The binder covers a largely helical surface of FlgN, a flagellar protein from Clostridia, where a strip of leucines and isoleucines lies among charged and polar side chains. Every structure and outcome here is computed rather than measured, with binding judged by scoring the interfaces of predicted complexes.

Target sequence: METADNVYFAELIDELNNELSIYKELLSIAGKKTDILIKGNVKVLSEITGIEQDLVLKLGRIEARRFDIVKQIASFYKKDVSDVNASFFESILPPEELARFTRVFHELKNVLAELEHKNNTNEKLIKRALDYIKFSLEVITEAGKETSVYDARGKNSGEGALRLIDKKA

Starting design, a 75-residue minibinder: MKKKTNIEKIFEIAEEGLESGGLTEENIEFLIALLKKFDFNGLKSKKAIKKYKKQRKEIIKQLEKRLKEYKEEEN

Predicted complex (target, then binder):
């Protein structure tokens, strides 16, 4: 009875679920990216990069809609947008709707933490690949500039940096 | 340490490789994939982002040209 209009909160929860779905897809992509980086399959990496970019664009549109709904809620209750937080929702939502909101937020927090972890792992793999390429270029440049008479070093440009990630020590 | 961004490292490697001719086709494809997908959300300066996006566009163009040259030499 205290909530005069639940339409805004239903829309907010719907957009939060849409956002969660996109983050779950991004998490799946991040997992596949780890495997691709280990195996050195550059062609598949390029394809998965395109899918990831499309998901990020969808996420941006969902977040914009969610922000607009938050603005509408803030306006309706005569609050600043910054005041529309967890404490605010605890004060105005019926228990059943608060539970739905809390569950979606909890799932979002967990997926975001997993995604951050996967992205950090993938960043480390990418940095290792980049370091190998840089080292290979430095070896080639040093041999070409200095007067040293070098035999083949045993590593050549035929092996990509991604294959070194895949190789055993 | 913390001052060099990941994209600046990618730019450095790509530029050094293009000058030396030491990049393999696989290296070029890898660098292009990283550059096209690079996420600028960690950067705070809009001016830096605009500069990096311009530099990224130029480097991708040069990498794609070199890749095309490799494929033409194969024929």
């Amino acid at each position: 009875m205290e909530t005069a209009d639940n339409v805004y909160f239903a829309e907010l929860i719907d957009e939060l679920n849409n956002e969660l779905s996109i983050y779950k897809e991004l998490l799946s992509i991040a997992g596949k990216k780890t495997d691709i980086l280990i195996k050195g399959n550059v062609k598949v990496l390029s394809e998965i990069t395109g899918i990831e970019q499309d998901l990020v664009l969808k996420l941006g549109r969902i977040e914009a809609r969610r922000f607009d709904i938050v603005k509408q809620i803030a306006s309706f209750y005569k609050k600043d947008v910054s005041d529309v937080n967890a404490s605010f929702f605890e004060s105005i939502l019926p228990p059943e709707e608060l539970a739905r909101f809390t569950r979606v937020f909890h799932e979002l927090k967990n997926v975001l933490a997993e995604l951050e972890h996967k992205n950090n792992t993938n960043e480390k793999l990418i940095k290792r690949a980049l370091d190998y390429i840089k080292f290979s270029l430095e070896v080639i440049t040093e041999a070409g500039k200095e007067t040293s008479v070098y035999d083949a070093r045993g590593k050549n440009s035929g092996e990509g940096a991604l294959r070194l990630i895949d190789k055993k020590a | 340490m913390k001052k060099k961004t990941n994209i600046e490292k990618i730019f450095e490697i790509a530029e050094e490789g293009l000058e030396s001719g030491g990049l393999t086709e696989e290296n070029i494809e890898f660098l292009i994939a990283l550059l096209k997908k690079f996420d600028f959300n960690g950067l705070k300066s809009k001016k830096a982002i605009k500069k990096y996006k311009k530099q990224r566009k130029e480097i991708i163009k040069q990498l794609e040209k070199r890749l095309k040259e490799y494929k033409e030499e194969e024929n």

Initially, I10 and I13 on the binder's first helix and F30 and L34 on its second gather around target L130. Beside them, binder K9 and E12 form salt bridges with target D131 and K134. Each round modifies the best design so far and is compared with it.

Round 1 tries I10A/N27E/F38L, and predicted binding is far weaker. The swaps trim a side chain touching target L130, put a charge against target I133 and alter a loop residue with no stable partner. No reliable pose emerges, so blame cannot be assigned.

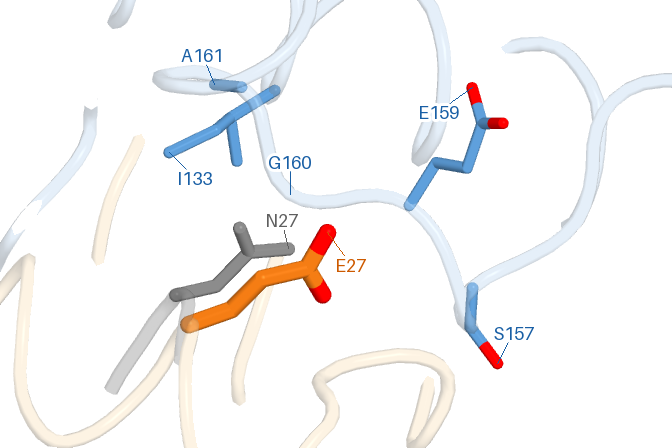
N27E overlaid on the earlier pose near target I133, with the old side chain gray, the new one orange and target residues blue. Each close-up shows one of several predicted models, with close polar atoms joined by dashes; the text counts only contacts that most of the models share.

In round 2, E16Y/L34I ranks far lower. Binder E16 only grazes target L137, whereas L34 rests against target I126 and L130. The variant cannot be placed with confidence, but isoleucine, which branches nearer the backbone, may fit that patch poorly.

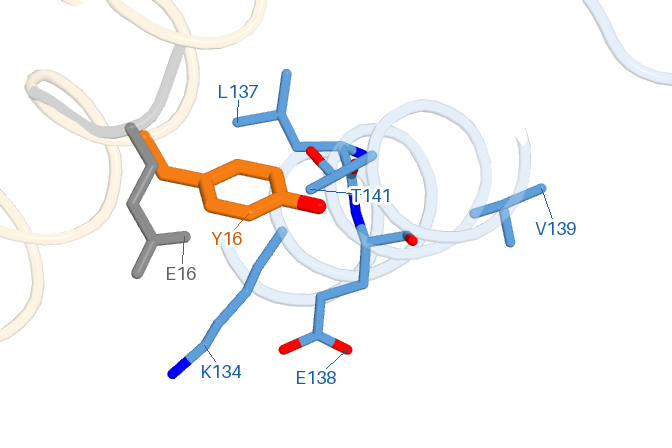
E16Y overlaid on the earlier pose, near target K134, L137 and E138.

With L34F/K36H, round 3 is much less likely to bind, by the model. Its pose is uncertain. Since binder K36 has no steady contact to lose, suspicion falls on the phenylalanine ring, which may crowd target I126 and L130.

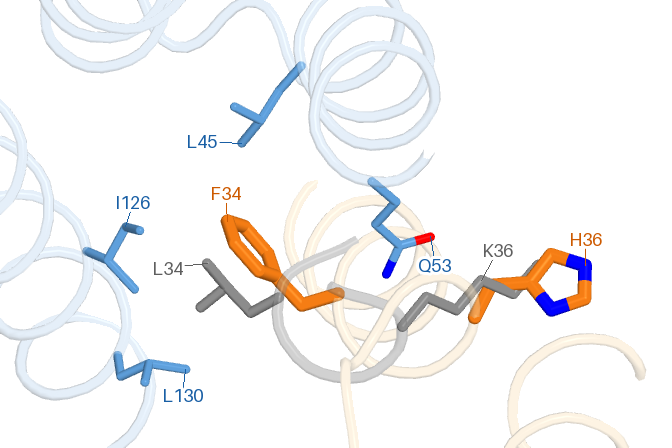
L34F/K36H with target L45, Q53, I126 and L130.

Round 4, E16L/L34V, is far inferior by the score and yields no dependable pose. Valine may fall short of target I126 and L130. Although position 16 also changes, hydrophobicity alone appears insufficient at binder position 34.

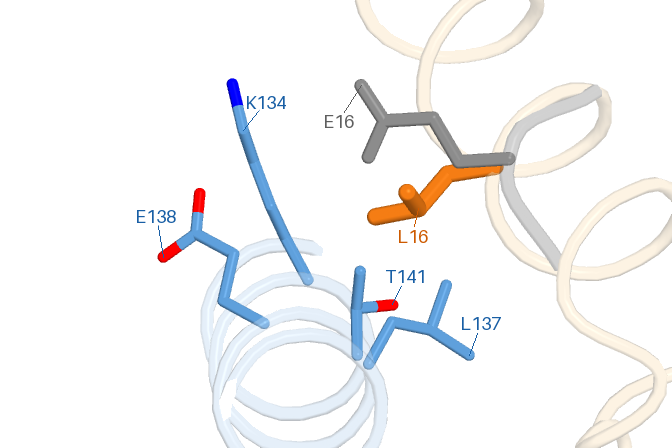
E16L overlaid on the earlier pose, near target K134 and L137.

I10F/E12T, in round 5, ranks much lower. On the first helix, phenylalanine adds bulk facing target L130, and threonine removes the charge that pairs with target K134. Either could matter, and the complex is too uncertain to say which.

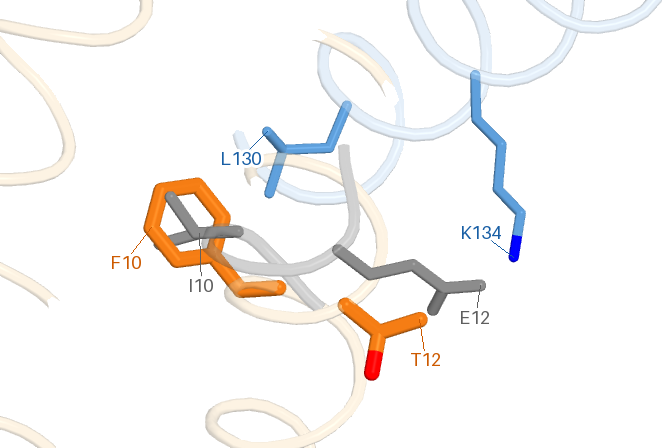
I10F/E12T overlaid on the earlier pose, with target L130 and K134.

Round 6 combines K9L/N27E/F38L, and predicted binding is much weaker. Leucine cannot keep the salt bridge to target D131, and glutamate again brings charge toward target I133. With no trustworthy pose, the cause stays open and the starting design stands.

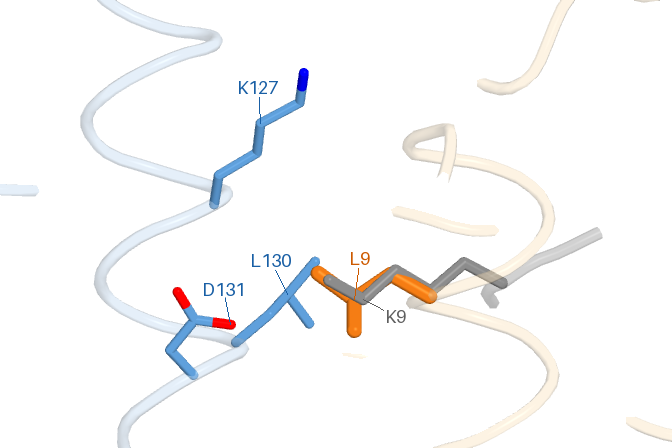
K9L with target K127, L130 and D131.

In round 7, I10A/K37A ranks higher and becomes the best design so far. A10 still touches target L130, while A37 only brushes target K33 and T49, loosening lysine's contact with the latter. The pose shifts: binder N6 now hydrogen-bonds to the backbone of target E123 and lies against I126 and K127. Binder E12 loses its salt bridge, and I13 and L23 leave target I133 and L137. Smaller side chains may let the helices settle differently, though neither swap is tested alone.

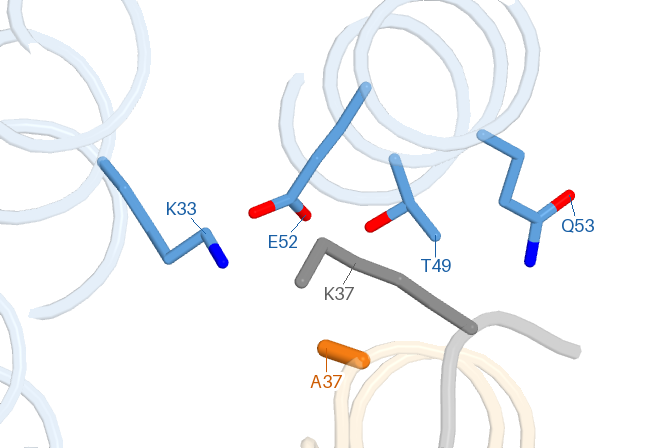
K37A with target K33, T49, E52 and Q53.

Round 8, K36S/F38W, leaves predicted binding about the same and is not kept. Both new side chains merely skim target Q53. As the pose moves, binder E29, F30 and A33 gain contacts while A10, N27 and L31 lose some, an apparently even trade.

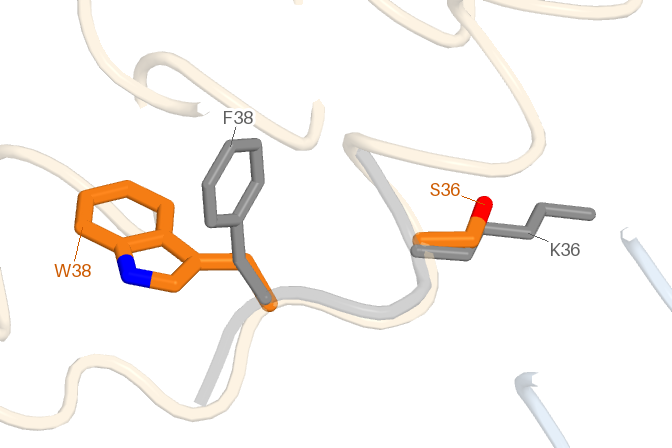
K36S/F38W with the old binder overlaid on the new pose and no target residue near enough to draw.

Round 9's E16K/K36R/D39N is more likely to bind, by the model, and all three swaps are carried forward. R36, on the second helix, replaces a glancing contact with a backbone hydrogen bond to target Q53. K16 eases away from target L137, and loop residue N39 grazes target N119 and E123. The new bond may help, but so may the more positive overall charge.

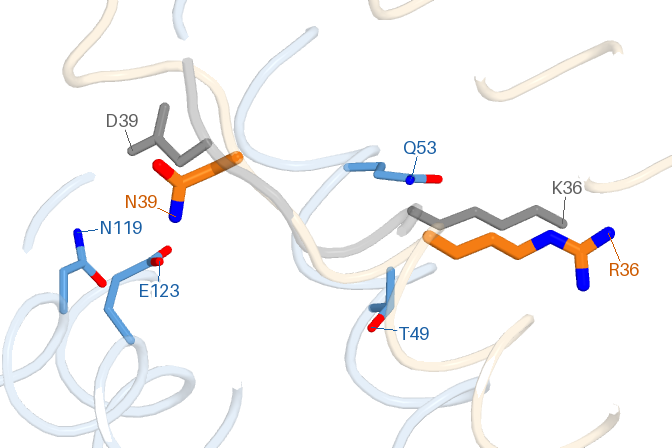
K36R/D39N with target T49, Q53, N119 and E123.

N6Q/L23F/N27Y makes round 10 far inferior by the score. All three swaps enlarge residues already in contact: N6 and N27 hydrogen-bond to target E123 and S136, and loop residue L23 meets target L137. No credible pose remains, perhaps because these sites have little spare room.

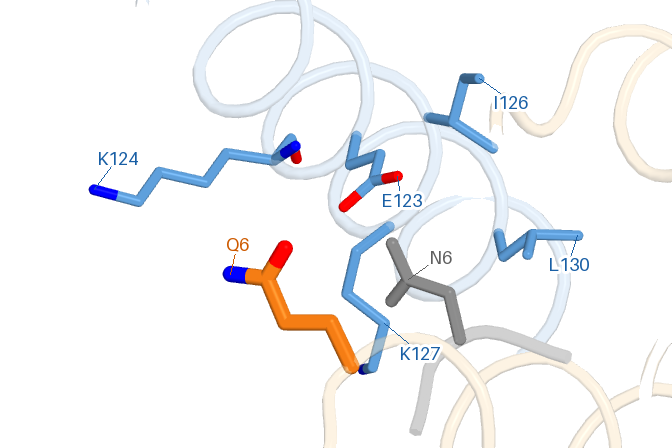
N6Q with target E123, I126, K127 and L130.

Round 11, E29P/R36L/N39L, ranks far lower, and its placement is unreliable. Proline may distort the binder's second helix near target V42, while the leucines present nonpolar groups to target Q53, N119 and E123, all polar.

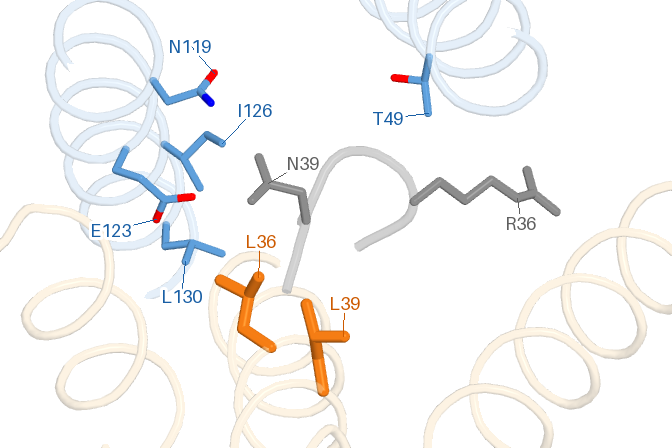
R36L/N39L overlaid on the earlier pose, near target T49, N119 and E123.

In round 12, K9L/Q62K is about level by the score and is set aside. L9 packs against target K127 and L130, removing a likely repulsion from K127 but giving up the salt bridge to D131. These effects may cancel. Position 62, on the binder's third helix, makes no lasting contact before or after.

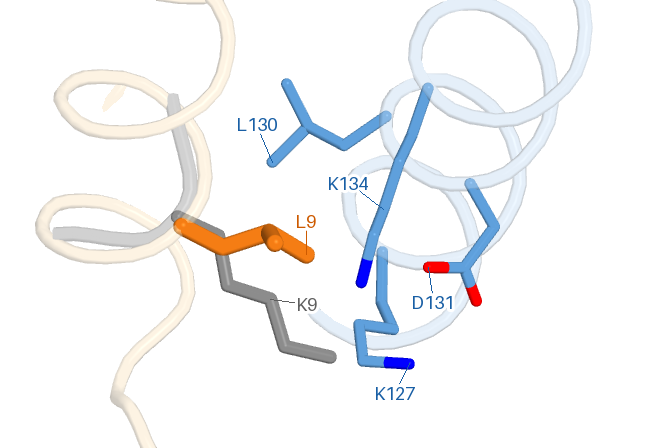
K9L with target K127, L130, D131 and K134.

Round 13 tests N27E/Q62K, and predicted binding is weaker. E27 still leans on target I133 but loses asparagine's hydrogen bond to S136. Binder L34 also leaves target A129, although I13 and A37 gain contacts. With position 62 off the interface, N27E is the likelier cause, and it may have hurt rounds 1 and 6 too.

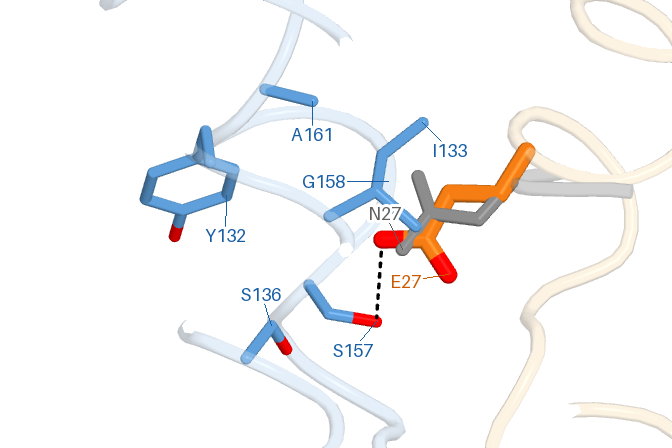
N27E with target Y132, I133 and S136.

K9L/F38L, in round 14, is superior by the score and becomes the best design so far. L9 again meets target K127 and L130. In the loop, L38 nestles against target I126, where phenylalanine only skimmed E123. The neutral result of round 12 points to F38L, alone or together with K9L, as extending the hydrophobic contact. Round 6 had both swaps, but with N27E and on the starting design.

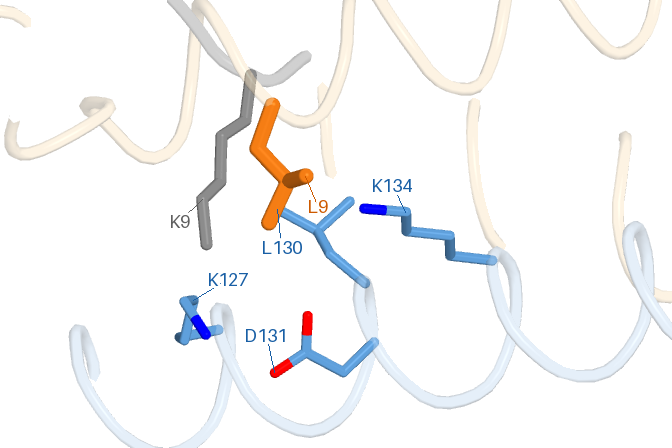
K9L beside target K127, L130, D131 and K134.

Round 15 introduces A10L/I13E/S20F and is far less likely to bind, by the model. Glutamate puts a charge where isoleucine lay against target L130 and K134. The other swaps add bulk to the first helix, facing target L130 and near L137 and T141. Burying charge is costly, but without a firm pose that explanation is tentative.

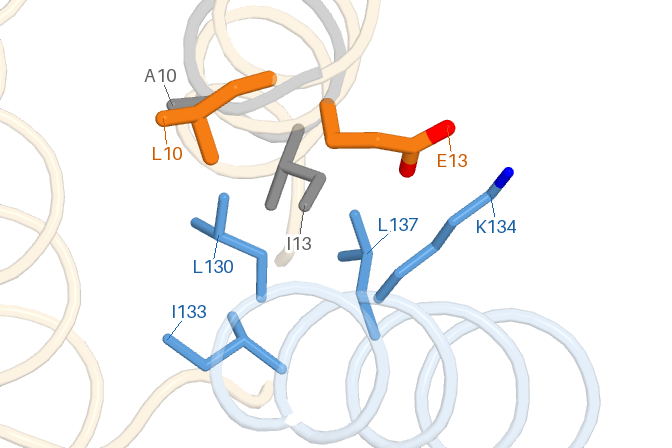
A10L/I13E overlaid on the earlier pose, with target L130, I133, K134 and L137.

With N6K/S20A/A33I, round 16 ranks much lower. K6 forms a salt bridge with target E123 but loses the hydrogen bond to its backbone. I33 spreads from target L45 onto S46 and T49, and A20 drops a faint contact. The pose shifts, parting binder A10 from target L130 and N27 from target S136. The added contacts seem not to repay this displacement.

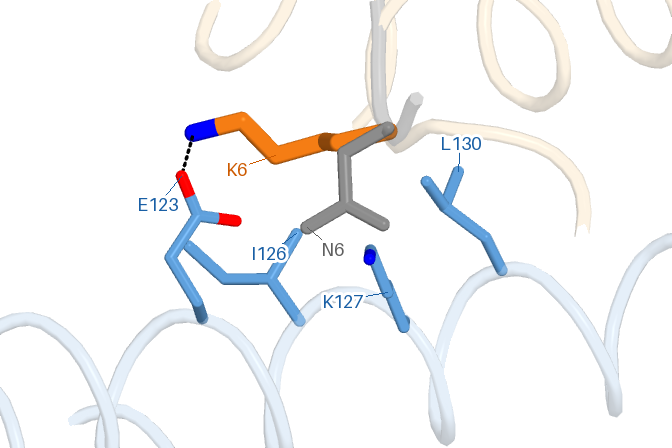
N6K with target E123, I126, K127 and L130.

In round 17, L34Y/R36E gives far weaker predicted binding. Of leucine's target partners I126, A129 and L130, tyrosine keeps only I126, and binder N27 loses its hydrogen bond as the pose moves. E36 retains the backbone bond to target Q53, which suggests tyrosine is the problem, though charge reversal may contribute.

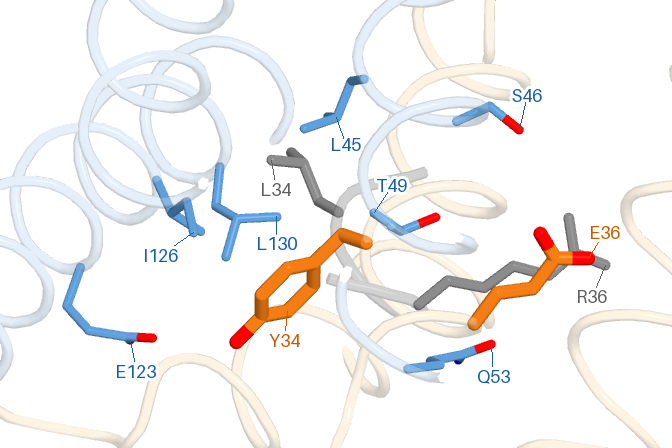
L34Y/R36E with target L45, Q53, I126 and L130.

Round 18, A10L/E73Q, is much inferior by the score. L10 still touches target L130, but the binder shifts, and its N6, N27 and F30 lose target L130, S136 and G40, respectively. Position 73 on the third helix has no steady contact either way, so bulk at position 10 is the probable cause.

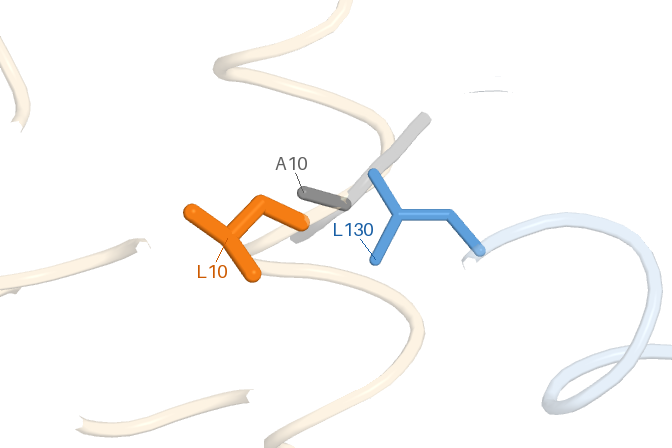
A10L with target L130.

The best design overall comes from round 14. It carries K9L/I10A/E16K/K36R/K37A/F38L/D39N, has a confidently predicted interface and ranks far higher than the start.

Final sequence: MKKKTNIELAFEIAEKGLESGGLTEENIEFLIALLRALNFNGLKSKKAIKKYKKQRKEIIKQLEKRLKEYKEEEN

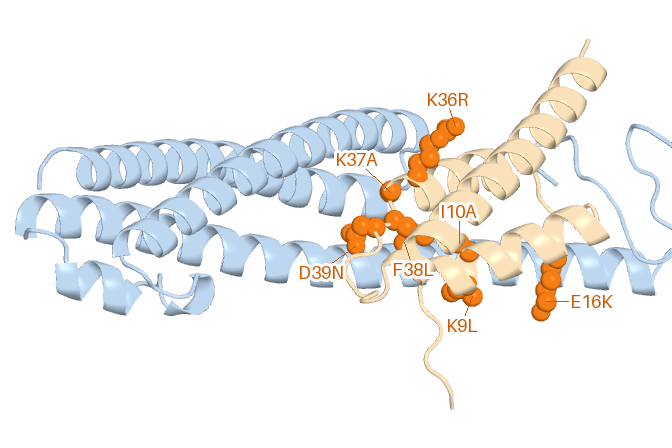
The final complex, with the target pale blue, the binder pale orange and side chains that differ from the start as orange spheres.

The predictions favor a closely fitted hydrophobic face over target I126, A129, L130 and I133. Binder I13, F30, L31 and L34 supply its center, with a small alanine at position 10. Binder L9, L23 and L38 extend it, and A33 rests on target L45. At the margins, the favored residues are asparagines at binder positions 6 and 27, bonding to the backbone of target E123 and to S136, while binder R36 makes a backbone bond to target Q53.

The predictions argue against bulk at binder position 10, negative charge at 27 and possibly 13, and aromatic or beta-branched replacements for L34, although all of these were tried alongside other swaps. Preserving the fit around target L130 and the two asparagine hydrogen bonds appears to matter more than adding salt bridges.